# Reading a nanobody interface with a BolA family protein

The starting design was a nanobody set against two helical stretches and the neighboring loops of a BolA family transcriptional regulator from Anaplasmataceae.

Target sequence: MNITQEIEKKINDAINVHHISVIDESGDHAGHHFVSQSATSHIKLIVVSDDFSNMTSLARHKLIYKILEEEIKLIHAISLNLYTQDEYRLNK

Starting design: QLQLVESGGGLVQAGGSMRLSCAASGTFLILNMGWHRQAPGKQRELVAKIGARSTYYDDSVKGRFTISRDNTKNTVYLQMNSLKVEDTAVYYCAAAAIGDGYRRYWGQGTQVTVSS

Backbone model:
């Protein structure tokens, strides 16, 4: 099971998720090339959950880092977009 | 260590009701609690889950089962109404929690048997 699948499984287990997207951005055209197709270095994680209600953005980030503590050690960078359902609807 | 203590379960006639309870003990940040079930010859499946601000129900139990939480006792309840023979299974309390790290914790399971 690859790292993106592990992240998705772990987040779905930890909170009630309306929407999750785990995007491997290791091959981003904006100045990056894969040295190896098997390497995952950059991940964008989008999570929509009402479990984030009444949480600051900082608190949401800290929670996700604690849930993914082991997985984060295996990648270079992770970008987090963490919304409630209402917030996500407004950002479409 | 997070400990989960289940109570309830037993034999009930179809159409009947039953309430399961699960108390959590320990000094942990509990992210969610819920119930899974495993029927004979089947894989364990999620039945209901309650998080900080949301609940989830499997489609097969919506409208019949209600999950609730008493935060003062760190206890979750599953009220099961309109029980069917196909609800027969071992029901496991589960919790996702952060202590030293993130883990899922399980109770011992309690048998629910629905007779026709």
């Amino acid at each position: 099971m690859n790292i993106t699948q592990e992240i998705e499984k772990k987040i779905n287990d930890a909170i009630n998720v309306h929407h999750i997207s785990v995007i491997d951005e290791s091959g981003d055209h904006a100045g990056h090339h894969f040295v190896s197709q098997s390497a995952t270095s950059h991940i964008k994680l989008i999570v929509v959950s009402d479990d984030f209600s009444n949480m600051t953005s900082l608190a949401r980030h800290k929670l996700i880092y604690k849930i993914l503590e082991e997985e984060i050690k295996l990648i270079h960078a992770i970008s987090l977009n963490l919304y409630t359902q209402d917030e996500y609807r407004l950002n479409k | 260590q997070l400990q989960l203590v289940e109570s309830g379960g037993g034999l009930v006639q179809a159409g009947g009701s039953m309430r399961l309870s699960c108390a959590a003990s320990g000094t942990f940040l509990i992210l969610n609690m819920g119930w899974h079930r495993q029927a004979p010859g089947k894989q364990r499946e999620l039945v209901a889950k309650i998080g900080a601000r949301s609940t989830y129900y499997d489609d097969s139990v919506k409208g019949r089962f209600t999950i609730s939480r008493d935060n003062t006792k760190n206890t979750v309840y599953l009220q099961m109404n309109s029980l069917k023979v196909e609800d027969t299974a071992v029901y496991y309390c589960a919790a996702a929690a952060i202590g030293d790290g993130y883990r899922r914790y399980w109770g011992q399971g309690t048998q629910v048997t629905v007779s026709s």

Numbering runs sequentially along each chain, without an antibody scheme. Binder L31 in CDR1 and I98 and Y102 in CDR3 lay against the target's helices, where binder R104 formed a salt bridge with target D13. Binder N32 hydrogen-bonded to the target's backbone, while K49, R53 and S54 of CDR2 engaged the polar region around target N16 and D51.

All structures and outcomes here reflect a prediction model's view of the interface, not laboratory measurements. Each design added one mutation to the reference, the best variant up to that point, and was compared with it.

## L31K

Binder L31, which rested on target L63 and I67, became lysine. This presumably made the binder far inferior to the reference in predicted binding. No reliable pose emerged, probably because a charge is costly to bury against hydrophobic side chains.

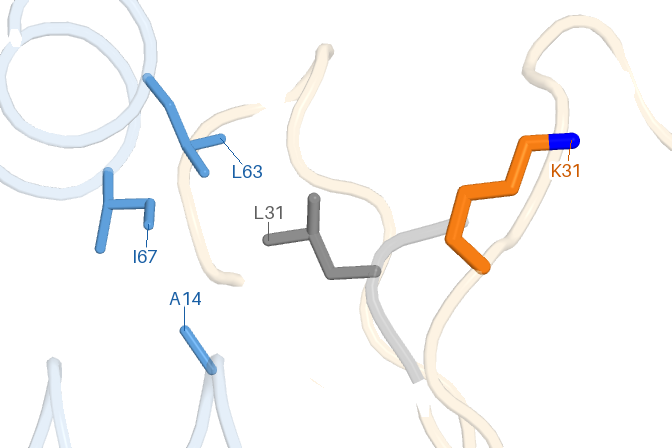
L31K laid onto the earlier design's pose, with the old side chain gray, the new one orange, and target A14, L63 and I67 blue. These views use one predicted model apiece and draw its polar contacts as dashes; only those that persist from model to model count as bonds in the text.

## R53A

Binder R53 in CDR2, lying against target D50, D51 and S53, was shortened to alanine. The model expected binding to rise, and this design became the reference. Alanine kept the backbone hydrogen bond to target D51 but gave up the packing, and binder S54 stopped packing against target N16. These losses did not explain the gain.

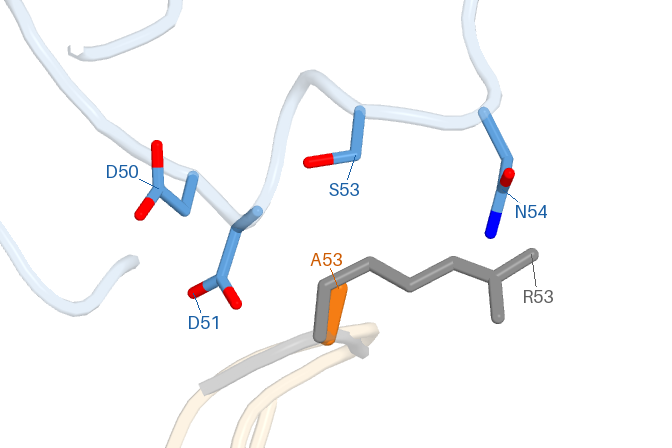
R53A beside target D50, D51, S53 and N54.

## L31R

Arginine replaced binder L31 on the helical patch of target L63 and I67. Taken on its own, it appeared to disfavor predicted binding strongly. Arginine reached only L63, and binder N32 traded its backbone partner at target A14 for other contacts. As with lysine, a charged group probably suited this nonpolar patch poorly.

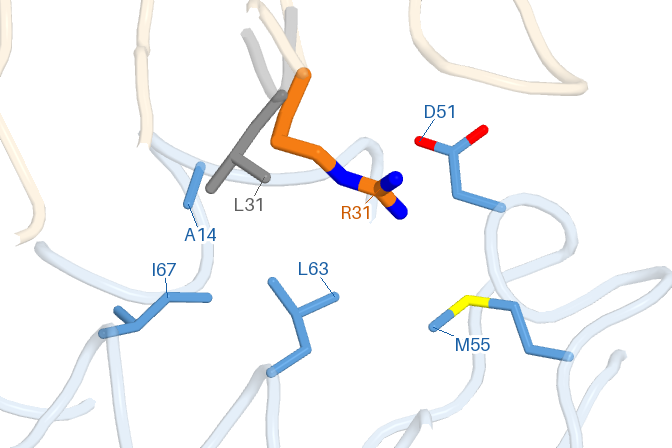
L31R with target A14, D51, M55, L63 and I67.

## L31F

The same binder leucine, over target L63 and I67, became phenylalanine. In modelled binding, this design was inferior to the reference. The ring kept both partners and added target A14, and binder N32 gained contacts too. The added contacts did not account for the decline; perhaps leucine's shape fitted better.

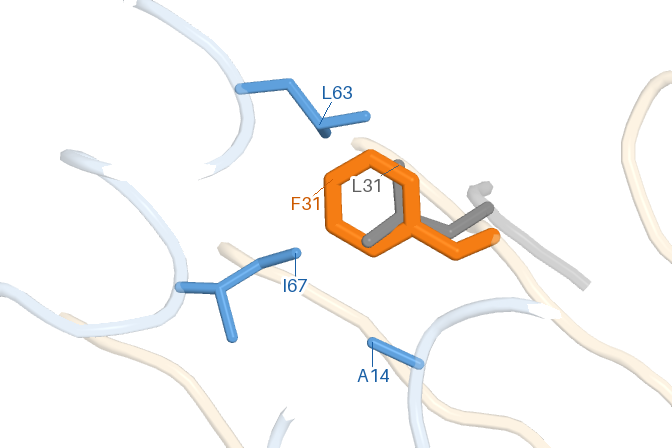
L31F among target A14, L63 and I67.

## Y102H

In the reference, binder Y102 of CDR3 covered target K10, A14 and I67 and hydrogen-bonded to D13. With histidine there, the model expected binding to fall. Histidine retained only K10 and I67, suggesting that a smaller, more polar ring covered this surface less well.

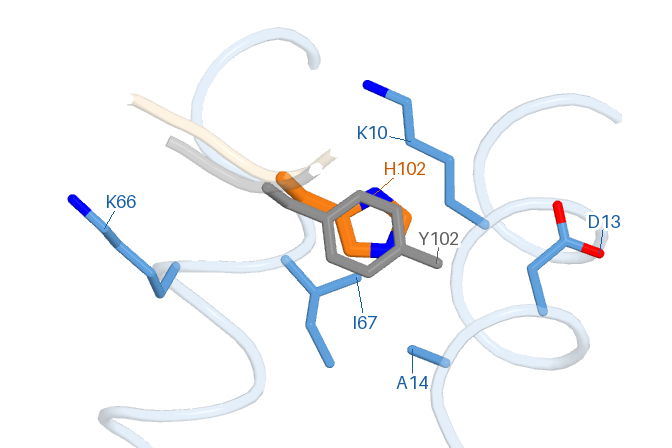
Y102H with target K10, D13, A14 and I67.

## Y102L

Leucine replaced binder Y102, whose ring spanned target K10, A14 and I67. By itself, the mutation appeared to disfavor computed binding. Leucine held K10 and A14 but lost I67 and the bond to target D13. Hydrophobicity was apparently insufficient without the reach to bridge both helices.

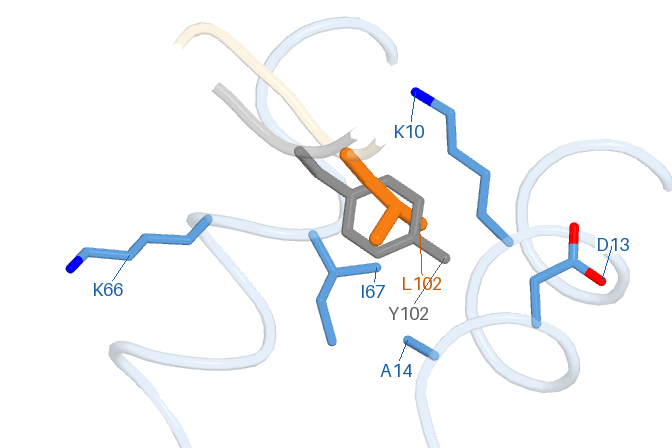
Y102L beside target K10, D13, A14 and I67.

## I98E

Binder I98 in CDR3, which leaned on target K66, became glutamate. The prediction placed this design far below the reference, and its position on the target was uncertain. Although glutamate can pair with lysine, isoleucine had probably been using lysine's hydrocarbon stem, where a carboxylate would be a poor substitute.

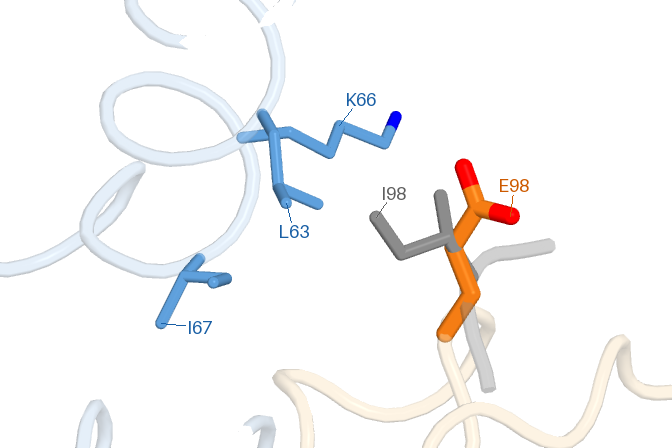
I98E near target L63, K66 and I67.

## K49H

Binder K49 in CDR2 hydrogen-bonded to the backbone of target N12. For its mutation to histidine, binding was expected to drop. Histidine instead touched and hydrogen-bonded to target N16. The shorter side chain probably could not reach the backbone that lysine's amine had engaged.

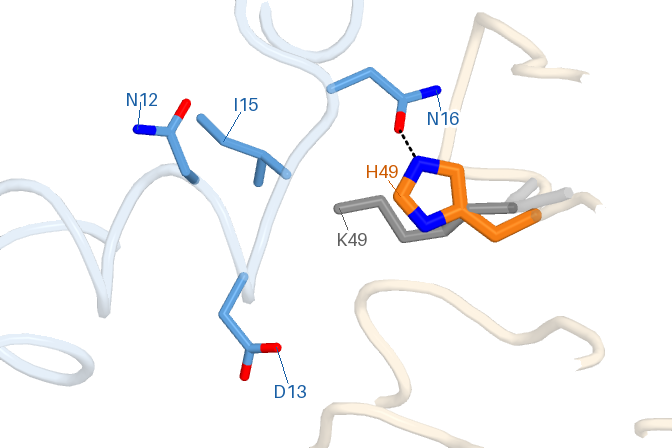
K49H with target N12, D13, I15 and N16.

## G51F

Binder G51 in CDR2, which only grazed target N16 and D51, became phenylalanine. Alone, this appeared to work against predicted binding. The ring met target I15 and D51, but binder A52 and S54 lost their backbone hydrogen bonds to D51. Its bulk likely displaced the loop.

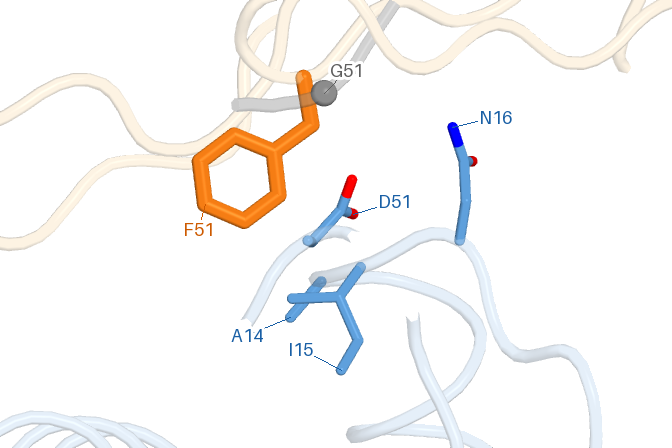
G51F beside target A14, I15, N16 and D51.

## Y102D

Aspartate took the place of binder Y102 over target K10, A14 and I67. This presumably left the binder far inferior to the reference in computed binding. The model found no dependable arrangement. Removing the ring and bringing a negative charge near target D13 could both have contributed.

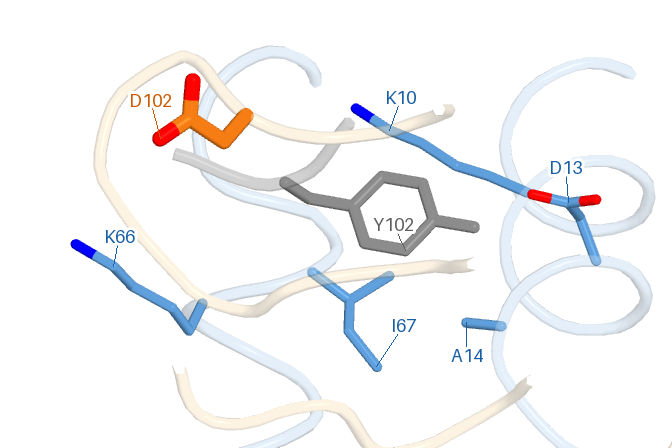
Y102D laid onto the earlier design's pose, with target K10, D13, A14 and I67.

## Y102F

Binder Y102 became phenylalanine, losing the hydroxyl available for its bond to target D13. The model expected binding to rise, and this design became the reference, carrying R53A with it. The ring lay against target K10, D13, A14 and I67, while binder L31 gained target A14. The aromatic surface apparently mattered more than the hydrogen bond, which may not have repaid the cost of taking the hydroxyl out of water.

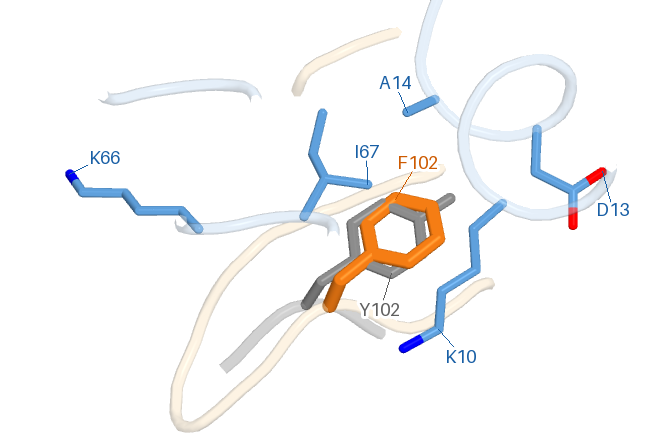
Y102F among target K10, D13, A14 and I67.

## F102P

Proline replaced the new binder F102, which covered target K10, D13, A14 and I67. In isolation, this appeared to disfavor modelled binding severely. Only K10 and I67 remained in contact, and binder R104 stopped packing against D13. Proline offered less surface and may also have distorted CDR3.

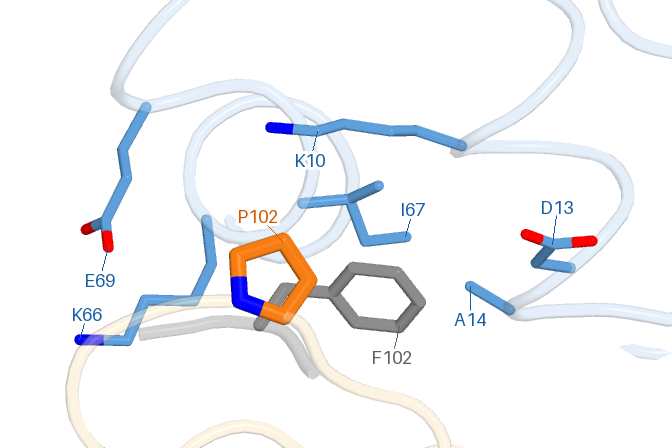
F102P with target K10, D13, A14 and I67.

## S54N

Binder S54 in CDR2 hydrogen-bonded to target N16 and D51 through both backbone and side chain. Mutation to asparagine made the design far inferior to the reference in predicted binding. The side-chain bond to N16 gave way to simple packing, while the other bonds survived. That modest change hardly explained so large a penalty, though serine's short hydroxyl may have fitted this space closely.

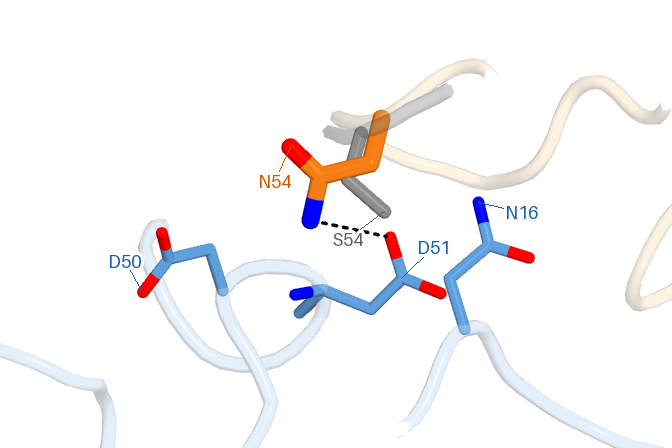
S54N beside target N16, D50 and D51.

## N32V

Binder N32 in CDR1, hydrogen-bonded to the backbone of target D13 and A14, became valine. The model expected binding to hold, and the reference was kept. Valine nestled against target A14 and I15, and binder K49 and A52 gained packing. These contacts plausibly offset the lost bonds.

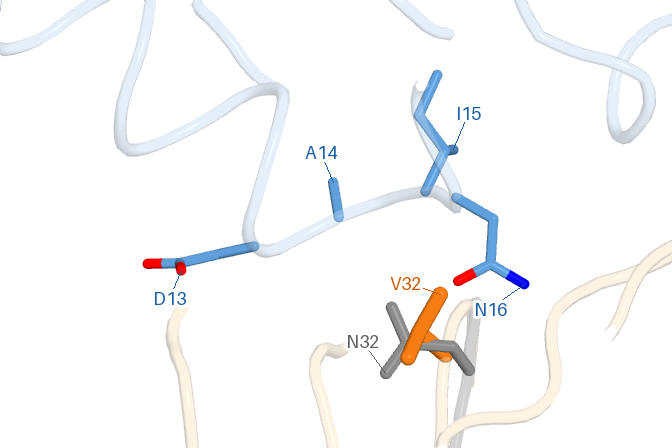
N32V with target D13, A14, I15 and N16.

## N32S

Serine replaced binder N32 at the backbone of target D13 and A14. Taken on its own, it appeared to favor predicted binding strongly, and it joined R53A and Y102F in the reference. Serine preserved the bonds, while binder K49 gained a hydrogen bond to the backbone of target I15 and packing against N16. A shorter donor may have let the surfaces settle closer together.

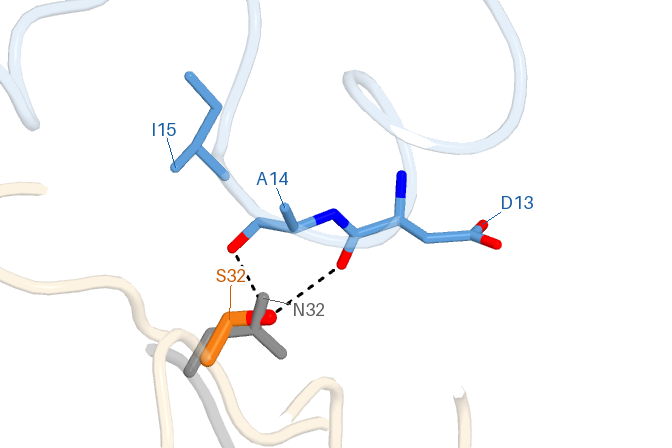
N32S beside target D13, A14 and I15.

## A53N

Binder A53, whose backbone bonded to target D51, became asparagine. In modelled binding the design was on par with the reference, so alanine stayed. Asparagine added packing against target S53 and a hydrogen bond to its backbone, perhaps merely replacing interactions with water.

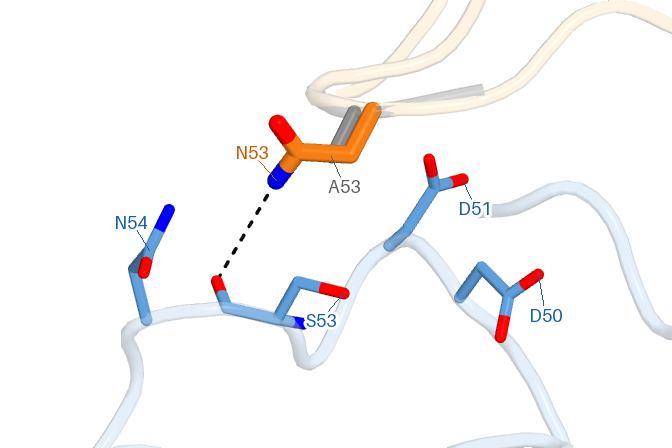
A53N near target D50, D51, S53 and N54.

## G51L

Leucine replaced binder G51, which scarcely met target N16 and D51. Binding was predicted to fall sharply, and the model could not place the binder reliably. Together with G51F, this suggested that the loop needed glycine's small size or backbone freedom. Size alone did not explain why leucine cost more.

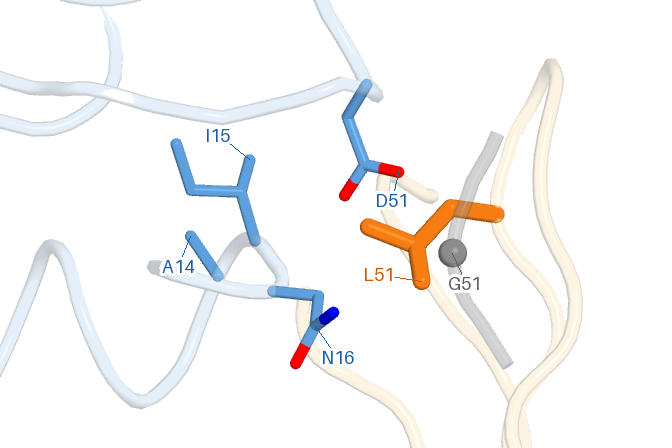
G51L with target A14, I15, N16 and D51.

## A53R

Binder A53, held to target D51 through its backbone, returned to arginine. The mutation appeared neutral for computed binding and was not carried forward. Arginine kept that bond and touched target S53. Since R53A had helped earlier, alanine's advantage seemed to depend on the rest of the interface.

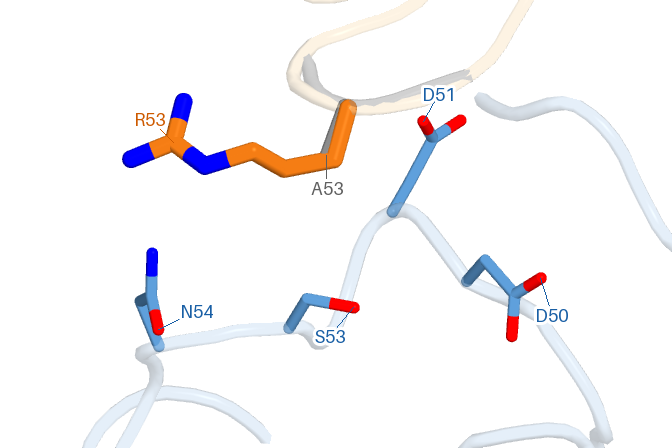
A53R beside target D50, D51, S53 and N54.

## T55I

Binder T55 in CDR2, which just brushed target N16, became isoleucine. Predicted binding was level with the reference, which stayed unchanged. Isoleucine made equally little contact, consistent with a peripheral position. Binder R104 no longer sat near the like charge of target K9, without evident benefit.

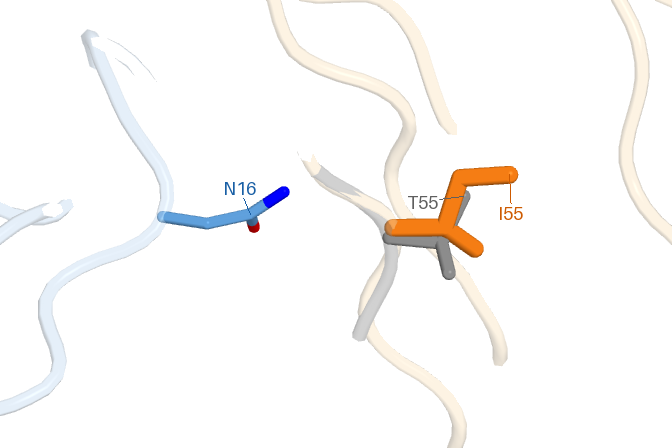
T55I near target N16.

## R53A+Y102F+N32S

The best design overall carried R53A+Y102F+N32S. Its predicted binding was far better than that of the start, and its interface was modelled with confidence.

Final design: QLQLVESGGGLVQAGGSMRLSCAASGTFLILSMGWHRQAPGKQRELVAKIGAASTYYDDSVKGRFTISRDNTKNTVYLQMNSLKVEDTAVYYCAAAAIGDGFRRYWGQGTQVTVSS

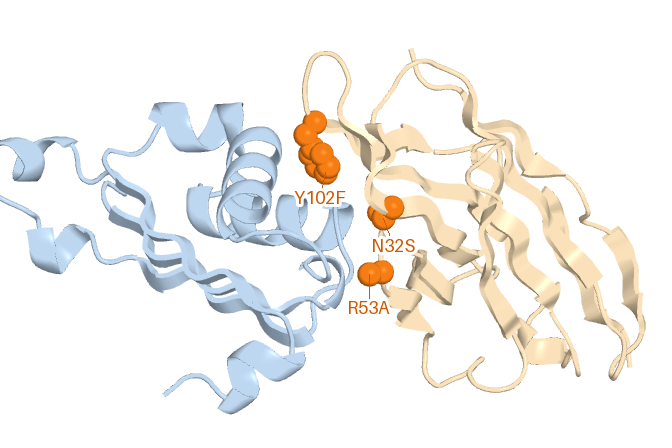
The whole final complex, with the target pale blue, the binder pale orange and the side chains that differ from the start as orange spheres.

## What this target wanted from a binder

Against the helices, the predictions favored nonpolar side chains of the appropriate shape. Leucine at binder position 31 covered target A14, L63 and I67, isoleucine at 98 met target K66, and phenylalanine at 102 bridged from target K10, D13 and A14 to I67. Binder R104 retained its salt bridge to target D13, although no mutation tested its value.

In the polar region, they favored hydrogen bonding at a particular reach: serine at binder position 32 for the backbone of target D13 and A14, lysine at 49 for the backbone of target N12 and I15, and serine at 54 for target N16 and D51. Glycine at binder position 51 probably allowed the CDR2 backbone to approach target D51. Binder positions 53 and 55 were more tolerant, with alanine sufficient at 53.

The predictions argued against the charges tried at binder positions 31, 98 and 102, a bulky ring at 31, smaller residues at 102, bulk at 51, histidine at 49 and asparagine at 54. Extra contacts alone were a poor guide: the favored design combined well-fitted nonpolar packing with intact hydrogen bonds to and from the backbone.